Client: Which surface does my nanobody cover on its target, an SLH domain-containing protein from Cytobacillus?

Target sequence: MKKLFLNMISIISFAPFITQVTQADVTNNLRKLKDYSWFNAYLQNEIYRNLIIHNVRVRNVIGEFNEKRFNHGSYQKKMDKKLNTVLLNEEIRTNV

Starting nanobody: QVQLQESGGGLVQAGGSLRLSCAASGNTSNIVSMGWYRQAPGKEREFVAAIFLLGSTSYADSVKGRFTISRDNAKNTVYLQMNSLKPEDTAVYYCASNLRTYWGQGTQVTVSS

In silico complex, binder last:
């Protein structure tokens, strides 16, 4: 009885009821974006790199980017604005 | 390594204006942002403004509409135009690159009543 109840709680905790960003989405986008000079500049900085690697809110923003549009200059500006907004907010909030 | 040199601080009356400059030298190819922080006596250093590689800007709420950050890429120099200055803007203003990675030595801004 208790064992089955705990297993149901664990299953509910793991149930995929969010259709948002996965870790695979984040990893794929990071791999592709690192070849763009504007994005690579963030990775060369220790504070930005640390946030990109470890901060869930920053990683979620990166994972939401549409890889098919990475070459478009207007989309690069949109990505940069979203990225620097979340990086700045997280740096201020966490005082890193 | 990046070296940052601020200039333009000083004493000004309330309602007045100052323009701060920050020149970057050294290994500037990796700078993705430049900006300004300030520290008043007895307070923590706080964010003021930043400009990013692709031209976007961000401001602390306390300075929006009064302060403007701009950049001269040819000189690797960032400017902070400070208008409608108030006594509460009195602080040491620090230039920083890539948020808080490299710092200048600071320039004093004093706004008298």
């Amino acid at each position: 009885m208790k064992k089955l109840f705990l297993n149901m709680i664990s299953i509910i905790s793991f149930a995929p009821f969010i259709t948002q960003v996965t870790q695979a989405d984040v990893t794929n986008n990071l791999r592709k974006l690192k070849d763009y000079s504007w994005f690579n500049a963030y990775l060369q900085n220790e504070i930005y790199r640390n946030l990109i690697i470890h901060n869930v809110r920053v990683r979620n923003v990166i994972g939401e980017f549409n890889e098919k549009r990475f070459n478009h200059g207007s989309y690069q500006k949109k990505m940069d604005k979203k990225l620097n907004t979340v990086l700045l907010n997280e740096e201020i909030r966490t005082n890193v | 390594q990046v070296q940052l040199q601020e200039s333009g601080g000083g004493l000004v009356q309330a309602g007045g204006s100052l323009r701060l400059s920050c020149a970057a030298s050294g290994n500037t190819s990796n700078i993705v942002s430049m900006g300004w922080y300030r520290q008043a006596p007895g307070k923590e250093r706080e964010f003021v403004a930043a400009i990013f590689l692709l031209g976007s800007t961000s401001y602390a709420d306390s300075v929006k509409g009064r302060f403007t950050i701009s950049r001269d890429n040819a000189k690797n120099t960032v400017y902070l135009q400070m208008n409608s200055l108030k006594p509460e803007d009195t602080a040491v203003y620090y230039c920083a690159s890539n948020l808080r990675t490299y710092w200048g030595q600071g320039t004093q801004v004093t706004v008298s009543s």

Consultant: A mostly helical one. The target presents aromatic Trp38, Tyr42 and Tyr48, polar Asn45, Asp80, Lys81 and Asn84, and Leu88 beside Glu91. Nanobody numbering is sequential, not an antibody scheme. All structures and outcomes here are computed, not measured. Each variant is compared with the template, the best design so far.

Client: Is predicted binding worse or better with F52L/L54V/S56V, in CDR2?

Consultant: Far worse. The binder's Phe52 rests on the target's Tyr42, Tyr48 and Asn84, Leu54 on Trp38 and Asp80, and Ser56 hydrogen-bonds to Asn84. The variant finds no reliable pose, and no single mutation can be blamed.

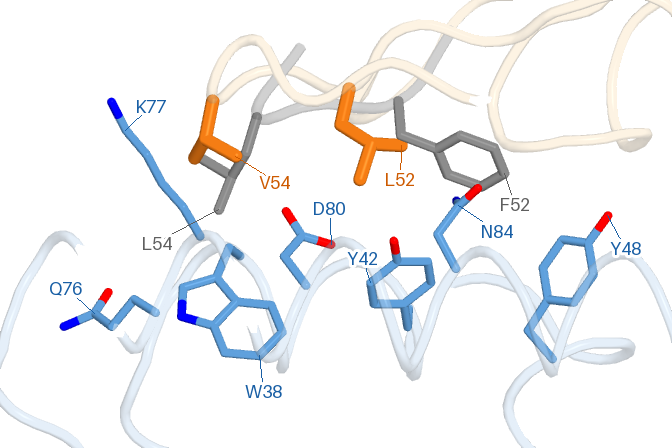
F52L and L54V near Trp38, Tyr42 and Tyr48, with old side chains gray, new ones orange and target residues blue. Only one of the repeated predictions is pictured each time, with dashes for its possible hydrogen bonds; the description keeps to bonds found in a majority of the models.

Client: Is S33I, in CDR1, expected to enhance or reduce affinity?

Consultant: Expected to reduce it sharply. Ser33 hydrogen-bonds to the target's Tyr48. Isoleucine is bulkier and has no hydroxyl, which may be why no convincing complex forms.

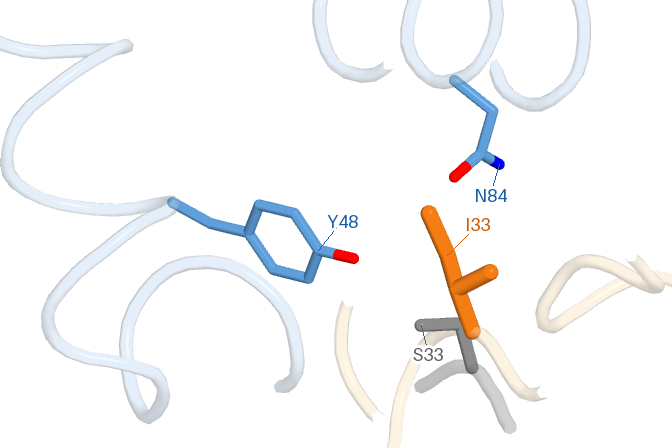
S33I beside the target's Tyr48 and Asn84.

Client: Does S33T improve or worsen predicted binding?

Consultant: It worsens it. Threonine keeps the bond to the target's Tyr48 and adds one to Asn84, but the binder's Phe52 leaves Tyr42. The extra methyl may disturb neighboring packing.

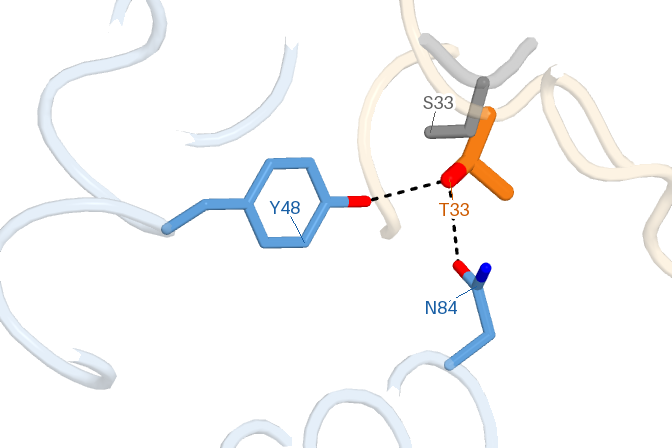
S33T with the target's Tyr48 and Asn84.

Client: For L99K, in CDR3, which way does predicted binding move?

Consultant: Downward. Leu99 packs against the target's Tyr48 and Glu91. Lysine touches Leu88 instead and forms no salt bridge with Glu91, so a nonpolar side chain probably suits this spot better.

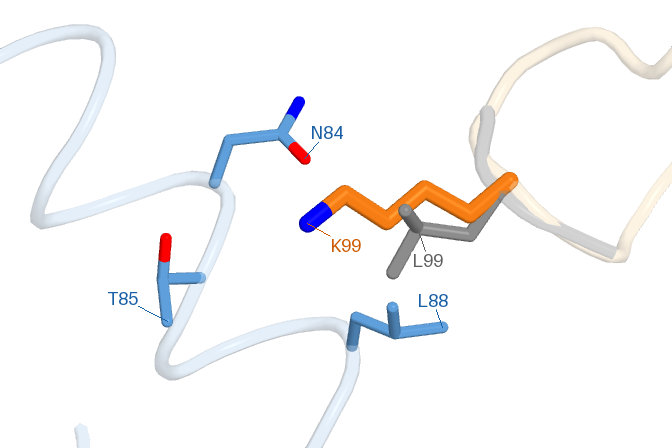
L99K near the target's Asn84, Thr85 and Leu88, with the old binder overlaid on the new pose.

Client: Is modelled binding enhanced by L54F/S56G/L99I?

Consultant: No, greatly diminished, with no dependable pose. Both binder leucines change shape, one facing the target's Trp38 and the other Tyr48, while glycine removes the hydroxyl that bonds to Asn84. Their effects can't be separated.

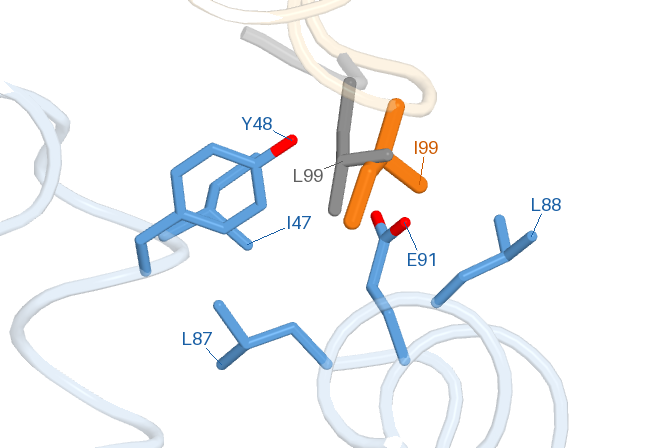
L99I among the target's Tyr48, Leu88 and Glu91.

Client: How does R100Y, in CDR3, stack up against the template in the predictions?

Consultant: Far behind it. Arg100 makes a salt bridge with the target's Glu91 and a hydrogen bond with Asn95. Tyrosine replaces that flexible, charged chain with a rigid ring, which may not fit; the variant has no settled placement.

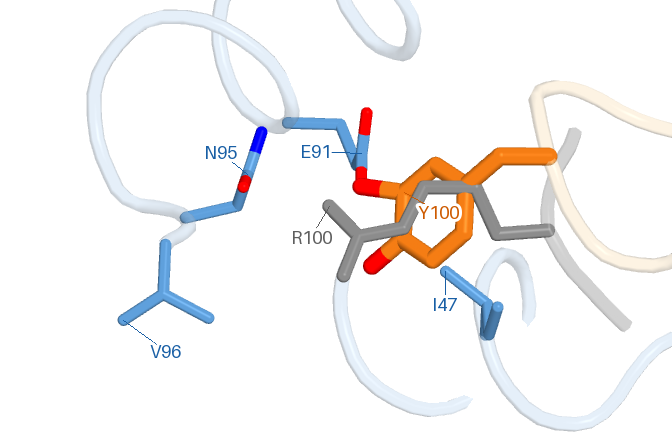
R100Y near the target's Glu91 and Asn95.

Client: Is predicted binding worse or better with F52M?

Consultant: Worse. Methionine gives up the target's Tyr42 and Tyr48 for Asp80 and Lys81, while staying on Asn84. The binder's Ser56 also loses its hydrogen bond. A flexible chain seems a poor substitute for a flat ring here.

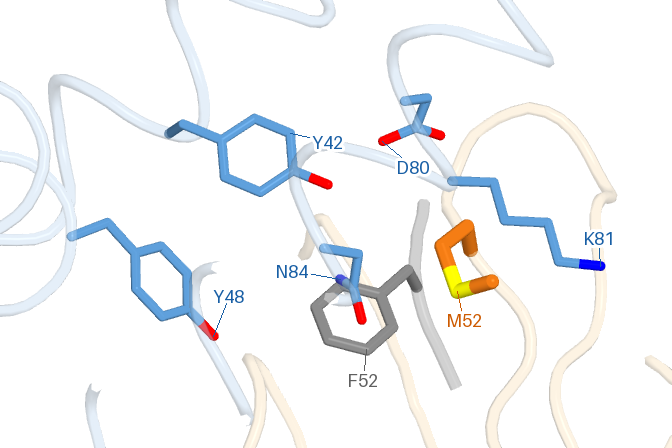
F52M among the target's Tyr42, Tyr48, Lys81 and Asn84.

Client: Is L54A expected to raise or lower affinity?

Consultant: Expected to lower it greatly, leaving no credible pose. Alanine is presumably too short to cover the target's Trp38 and Asp80 as leucine does.

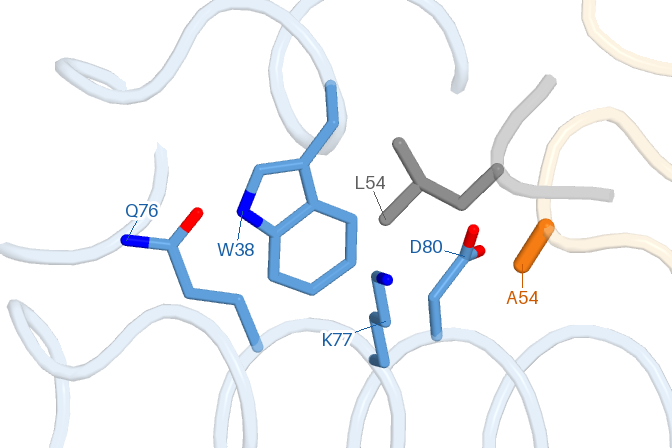
L54A facing the target's Trp38 and Asp80.

Client: Does M34V/F52Y/N98H, spanning all three CDRs, improve or worsen predicted binding?

Consultant: It improves it, and becomes the template. Tyr52 lies against the target's Lys81 and Asn84, away from Tyr42 and Tyr48; a hydroxyl-bearing ring plausibly suits those polar neighbors. His98 only grazes Asn45 and Tyr48, where asparagine packed, and binder position 34 makes no steady contact either way. The binder's Ser33 now bonds to Asn84, and its Leu53 backbone to Asp80. No one mutation can claim the gain.

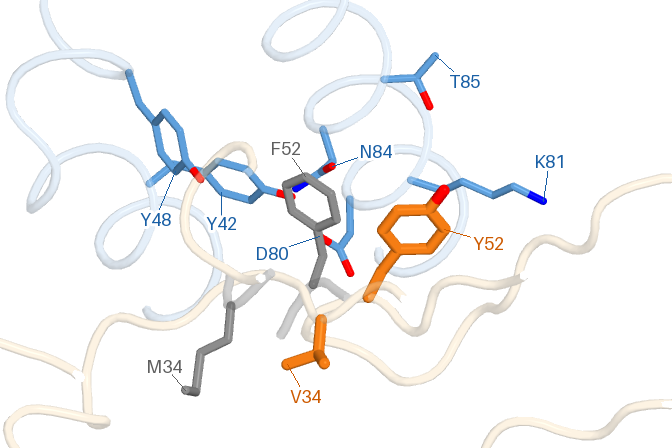
F52Y and M34V, with the target's Tyr48, Lys81 and Asn84.

Client: For V32I/L53V/S58F, in CDR1 and CDR2, what is the predicted direction?

Consultant: Steeply downward, without a trustworthy pose. Val32 nestles against the target's Ala41, Tyr42 and Tyr48, Leu53 against Trp38, and Ser58 hydrogen-bonds to Lys81. Crowding at the first, shortening the second or losing that bond could each contribute.

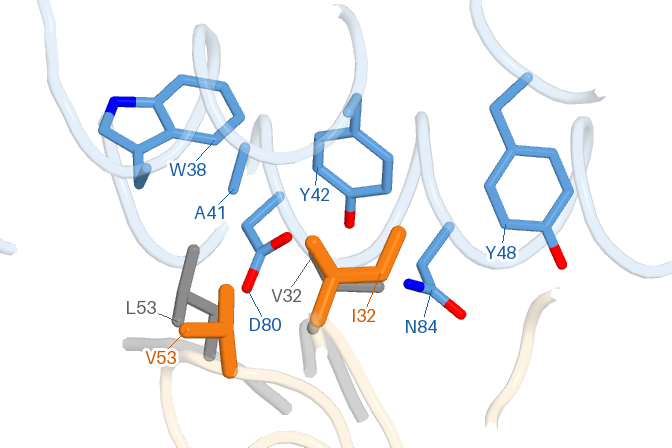
V32I and L53V near the target's Trp38, Tyr42 and Tyr48.

Client: Is modelled binding enhanced by S33T on this template?

Consultant: Yes, enhanced, and it is carried forward. Threonine keeps serine's hydrogen bond to the target's Asn84 and also packs against that residue. The binder's Asn30 gains a backbone bond to Asn45, though Leu99 loses one to Tyr48. This same mutation hurt earlier, so the methyl's value apparently depends on its surroundings, perhaps on Tyr52.

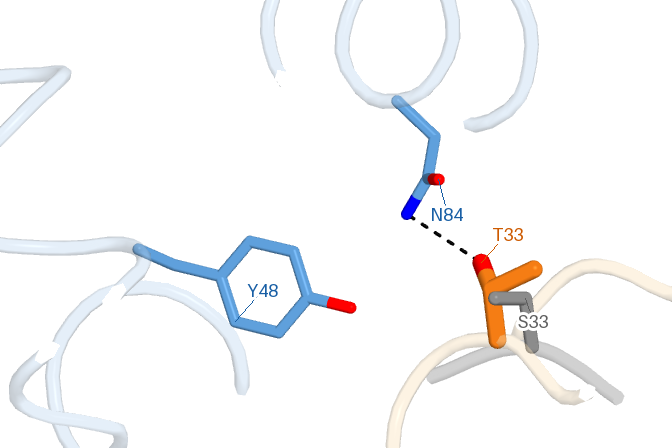
S33T alongside the target's Tyr48 and Asn84.

Client: How does N30H, in CDR1, compare with the template on predicted binding?

Consultant: Roughly level, so Asn30 stays. Histidine retains the backbone bond to the target's Asn45 and adds packing and a hydrogen bond with Gln44. Those additions bring no clear benefit.

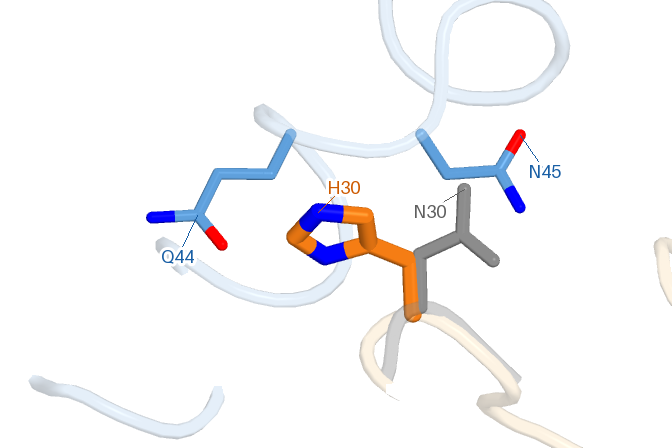
N30H beside the target's Gln44 and Asn45.

Client: Is predicted binding worse or better with N30F/L53F/L54V?

Consultant: Far worse; no pose is convincing. Asn30 bonds to the target's Asn45, while Leu53 and Leu54 together cover Trp38 and make backbone bonds to Asp80. Reshaping that pair may spoil the fit, though the change at 30 could contribute.

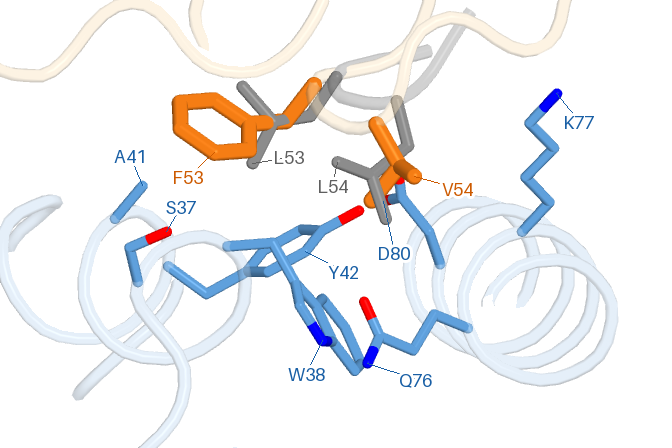
L53F and L54V around the target's Trp38, Tyr42 and Asp80.

Client: Is R100L expected to enhance or reduce affinity?

Consultant: Expected to enhance it, so it joins the template. Arginine here packs on the target's Leu88 and Ile92 and pairs with Glu91. Leucine keeps only Leu88, and the binder's Thr57 loses a backbone bond to Lys81. The contacts alone don't explain the gain. Possibly a compact nonpolar chain suits Leu88 better than either arginine or a ring, and an exposed salt bridge adds little.

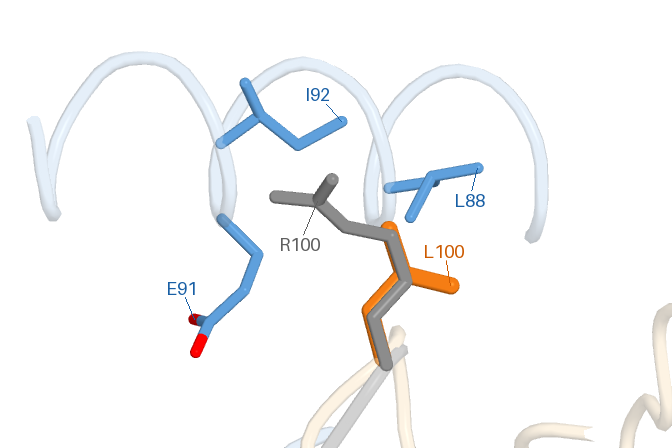
R100L near the target's Leu88, Glu91 and Ile92.

Client: Does L54T improve or worsen predicted binding?

Consultant: It worsens it greatly, and no reliable complex emerges. Leu54 now fits among the target's Trp38, Gln76, Lys77 and Asp80. Threonine, shorter and more polar, probably cannot fill that space.

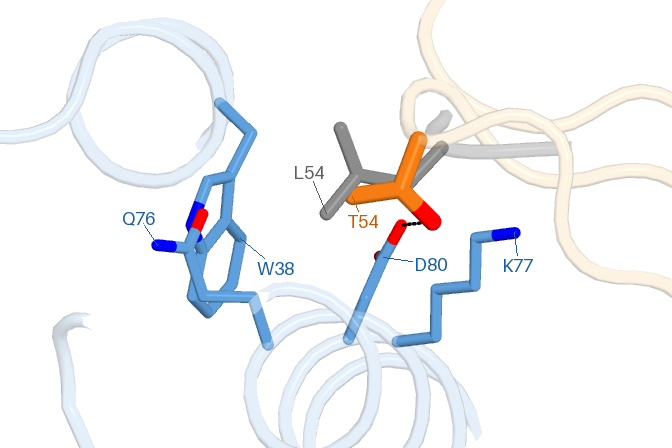
L54T among the target's Trp38, Gln76, Lys77 and Asp80.

Client: For Y52F/L54W/L99W, which way does predicted binding go?

Consultant: Far downward, and the pose shifts. Phe52 returns to the target's Tyr42 and Tyr48, leaving Lys81. Trp54 loses Gln76, Lys77 and the backbone bond to Asp80, while Trp99 keeps Tyr48 but loses Leu87, Leu88 and Glu91. The tryptophans may be too bulky, but neither is tested alone.

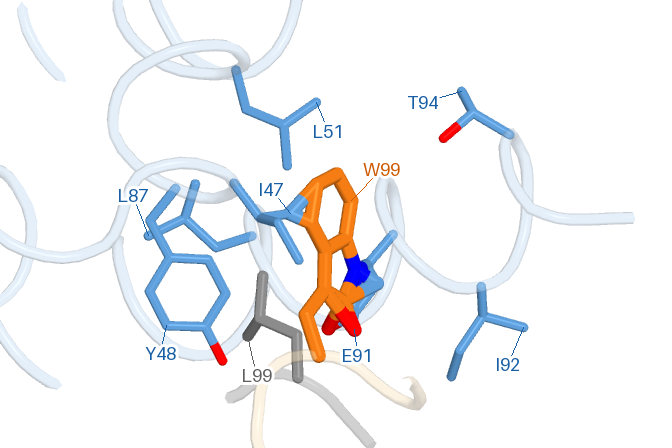
L99W near the target's Tyr48, Leu87 and Glu91.

Client: Is modelled binding enhanced by Y52D?

Consultant: No, severely diminished, with no firm pose. Aspartate removes the ring lying on the target's Lys81 and Asn84. It might pair with Lys81, but could also be repelled by nearby Asp80.

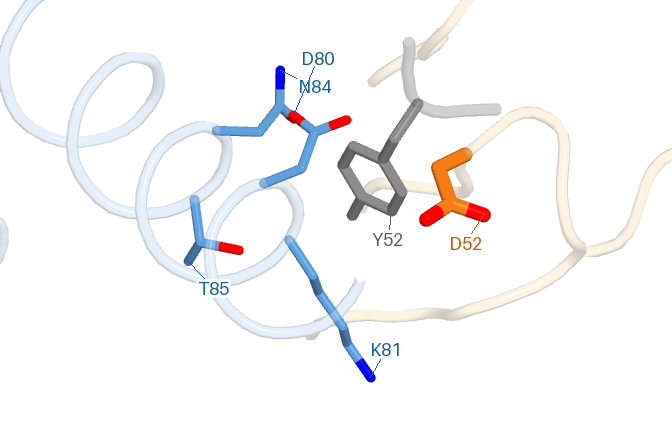
Y52D near the target's Asp80, Lys81 and Asn84.

Client: How does Y52L stack up against the template in the predictions?

Consultant: Far behind it. Leucine still touches the target's Lys81 and Asn84, and adds Asp80. However, the binder's Leu53 loses Tyr42 and its backbone bond to Asp80, and Ser58 loses its bond to Lys81. The ring may help hold CDR2 in place.

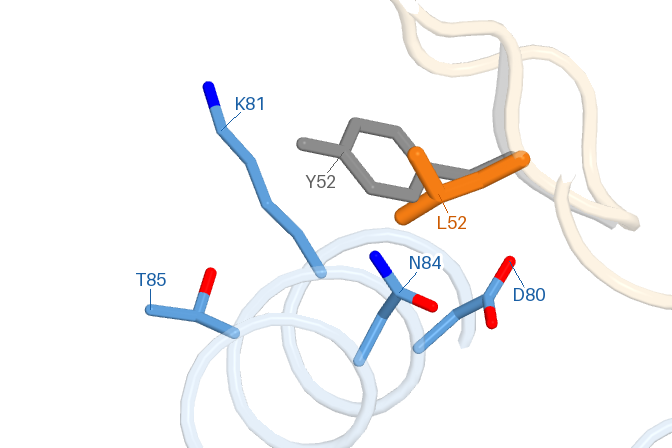
Y52L against the target's Asp80, Lys81 and Asn84.

Client: Is predicted binding worse or better with H98Y, in CDR3?

Consultant: Far worse. In this template, His98 hydrogen-bonds to the target's Asn45 and packs against it and Ile47. Tyrosine keeps only the Asn45 packing, and the binder's Asn30 stops packing there. Histidine's smaller ring probably places its polar atoms better.

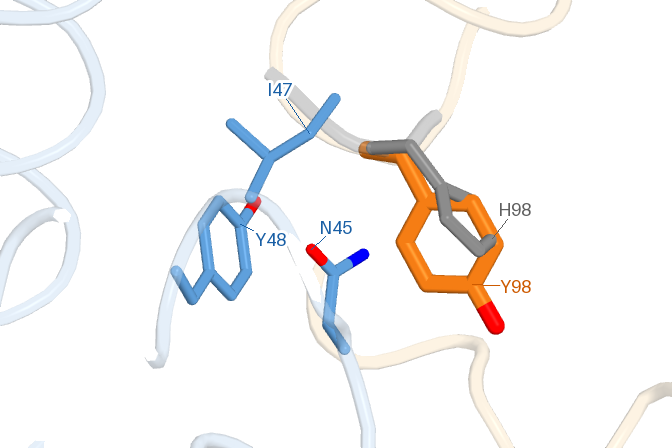
H98Y beside the target's Asn45, Ile47 and Tyr48.

Client: Which design comes out best overall?

Consultant: The one carrying S33T/M34V/F52Y/N98H/R100L. It is predicted to bind far better than the starting nanobody, with a confidently modelled interface.

Final sequence: QVQLQESGGGLVQAGGSLRLSCAASGNTSNIVTVGWYRQAPGKEREFVAAIYLLGSTSYADSVKGRFTISRDNAKNTVYLQMNSLKPEDTAVYYCASHLLTYWGQGTQVTVSS

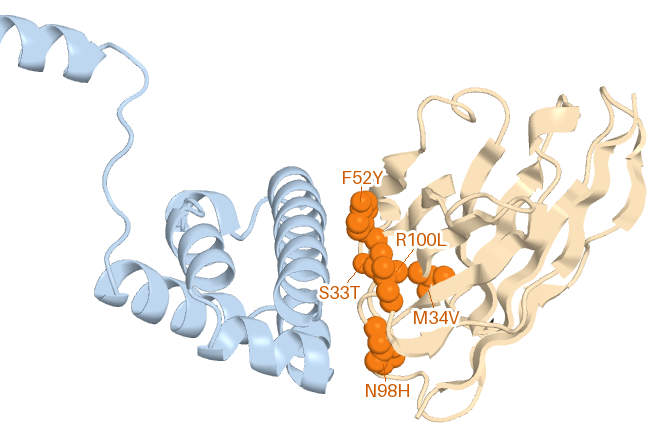
The whole final complex, with the target pale blue, the binder pale orange and side chains that differ from the start as orange spheres.

Client: So what does this target want from a binder?

Consultant: The predictions favor leucines at binder positions 53 and 54, covering the target's Trp38 with their backbones bonded to Asp80; the evidence is firmest for 54. They favor an aromatic ring at 52, here tyrosine against Lys81 and Asn84, and a small hydroxyl-bearing residue at 33, with threonine preferred only in the later setting. Val32 supplies packing on the target's Tyr42 and Tyr48. In CDR3, they favor histidine at 98 for Asn45 and Ile47, and leucines at 99 and 100 around Leu88, even at the cost of a salt bridge.

They disfavor short side chains at 54, nonaromatic ones at 52, isoleucine at 33, lysine at 99, and tyrosine at 98 or 100. Fit appears to matter more than simply adding contacts.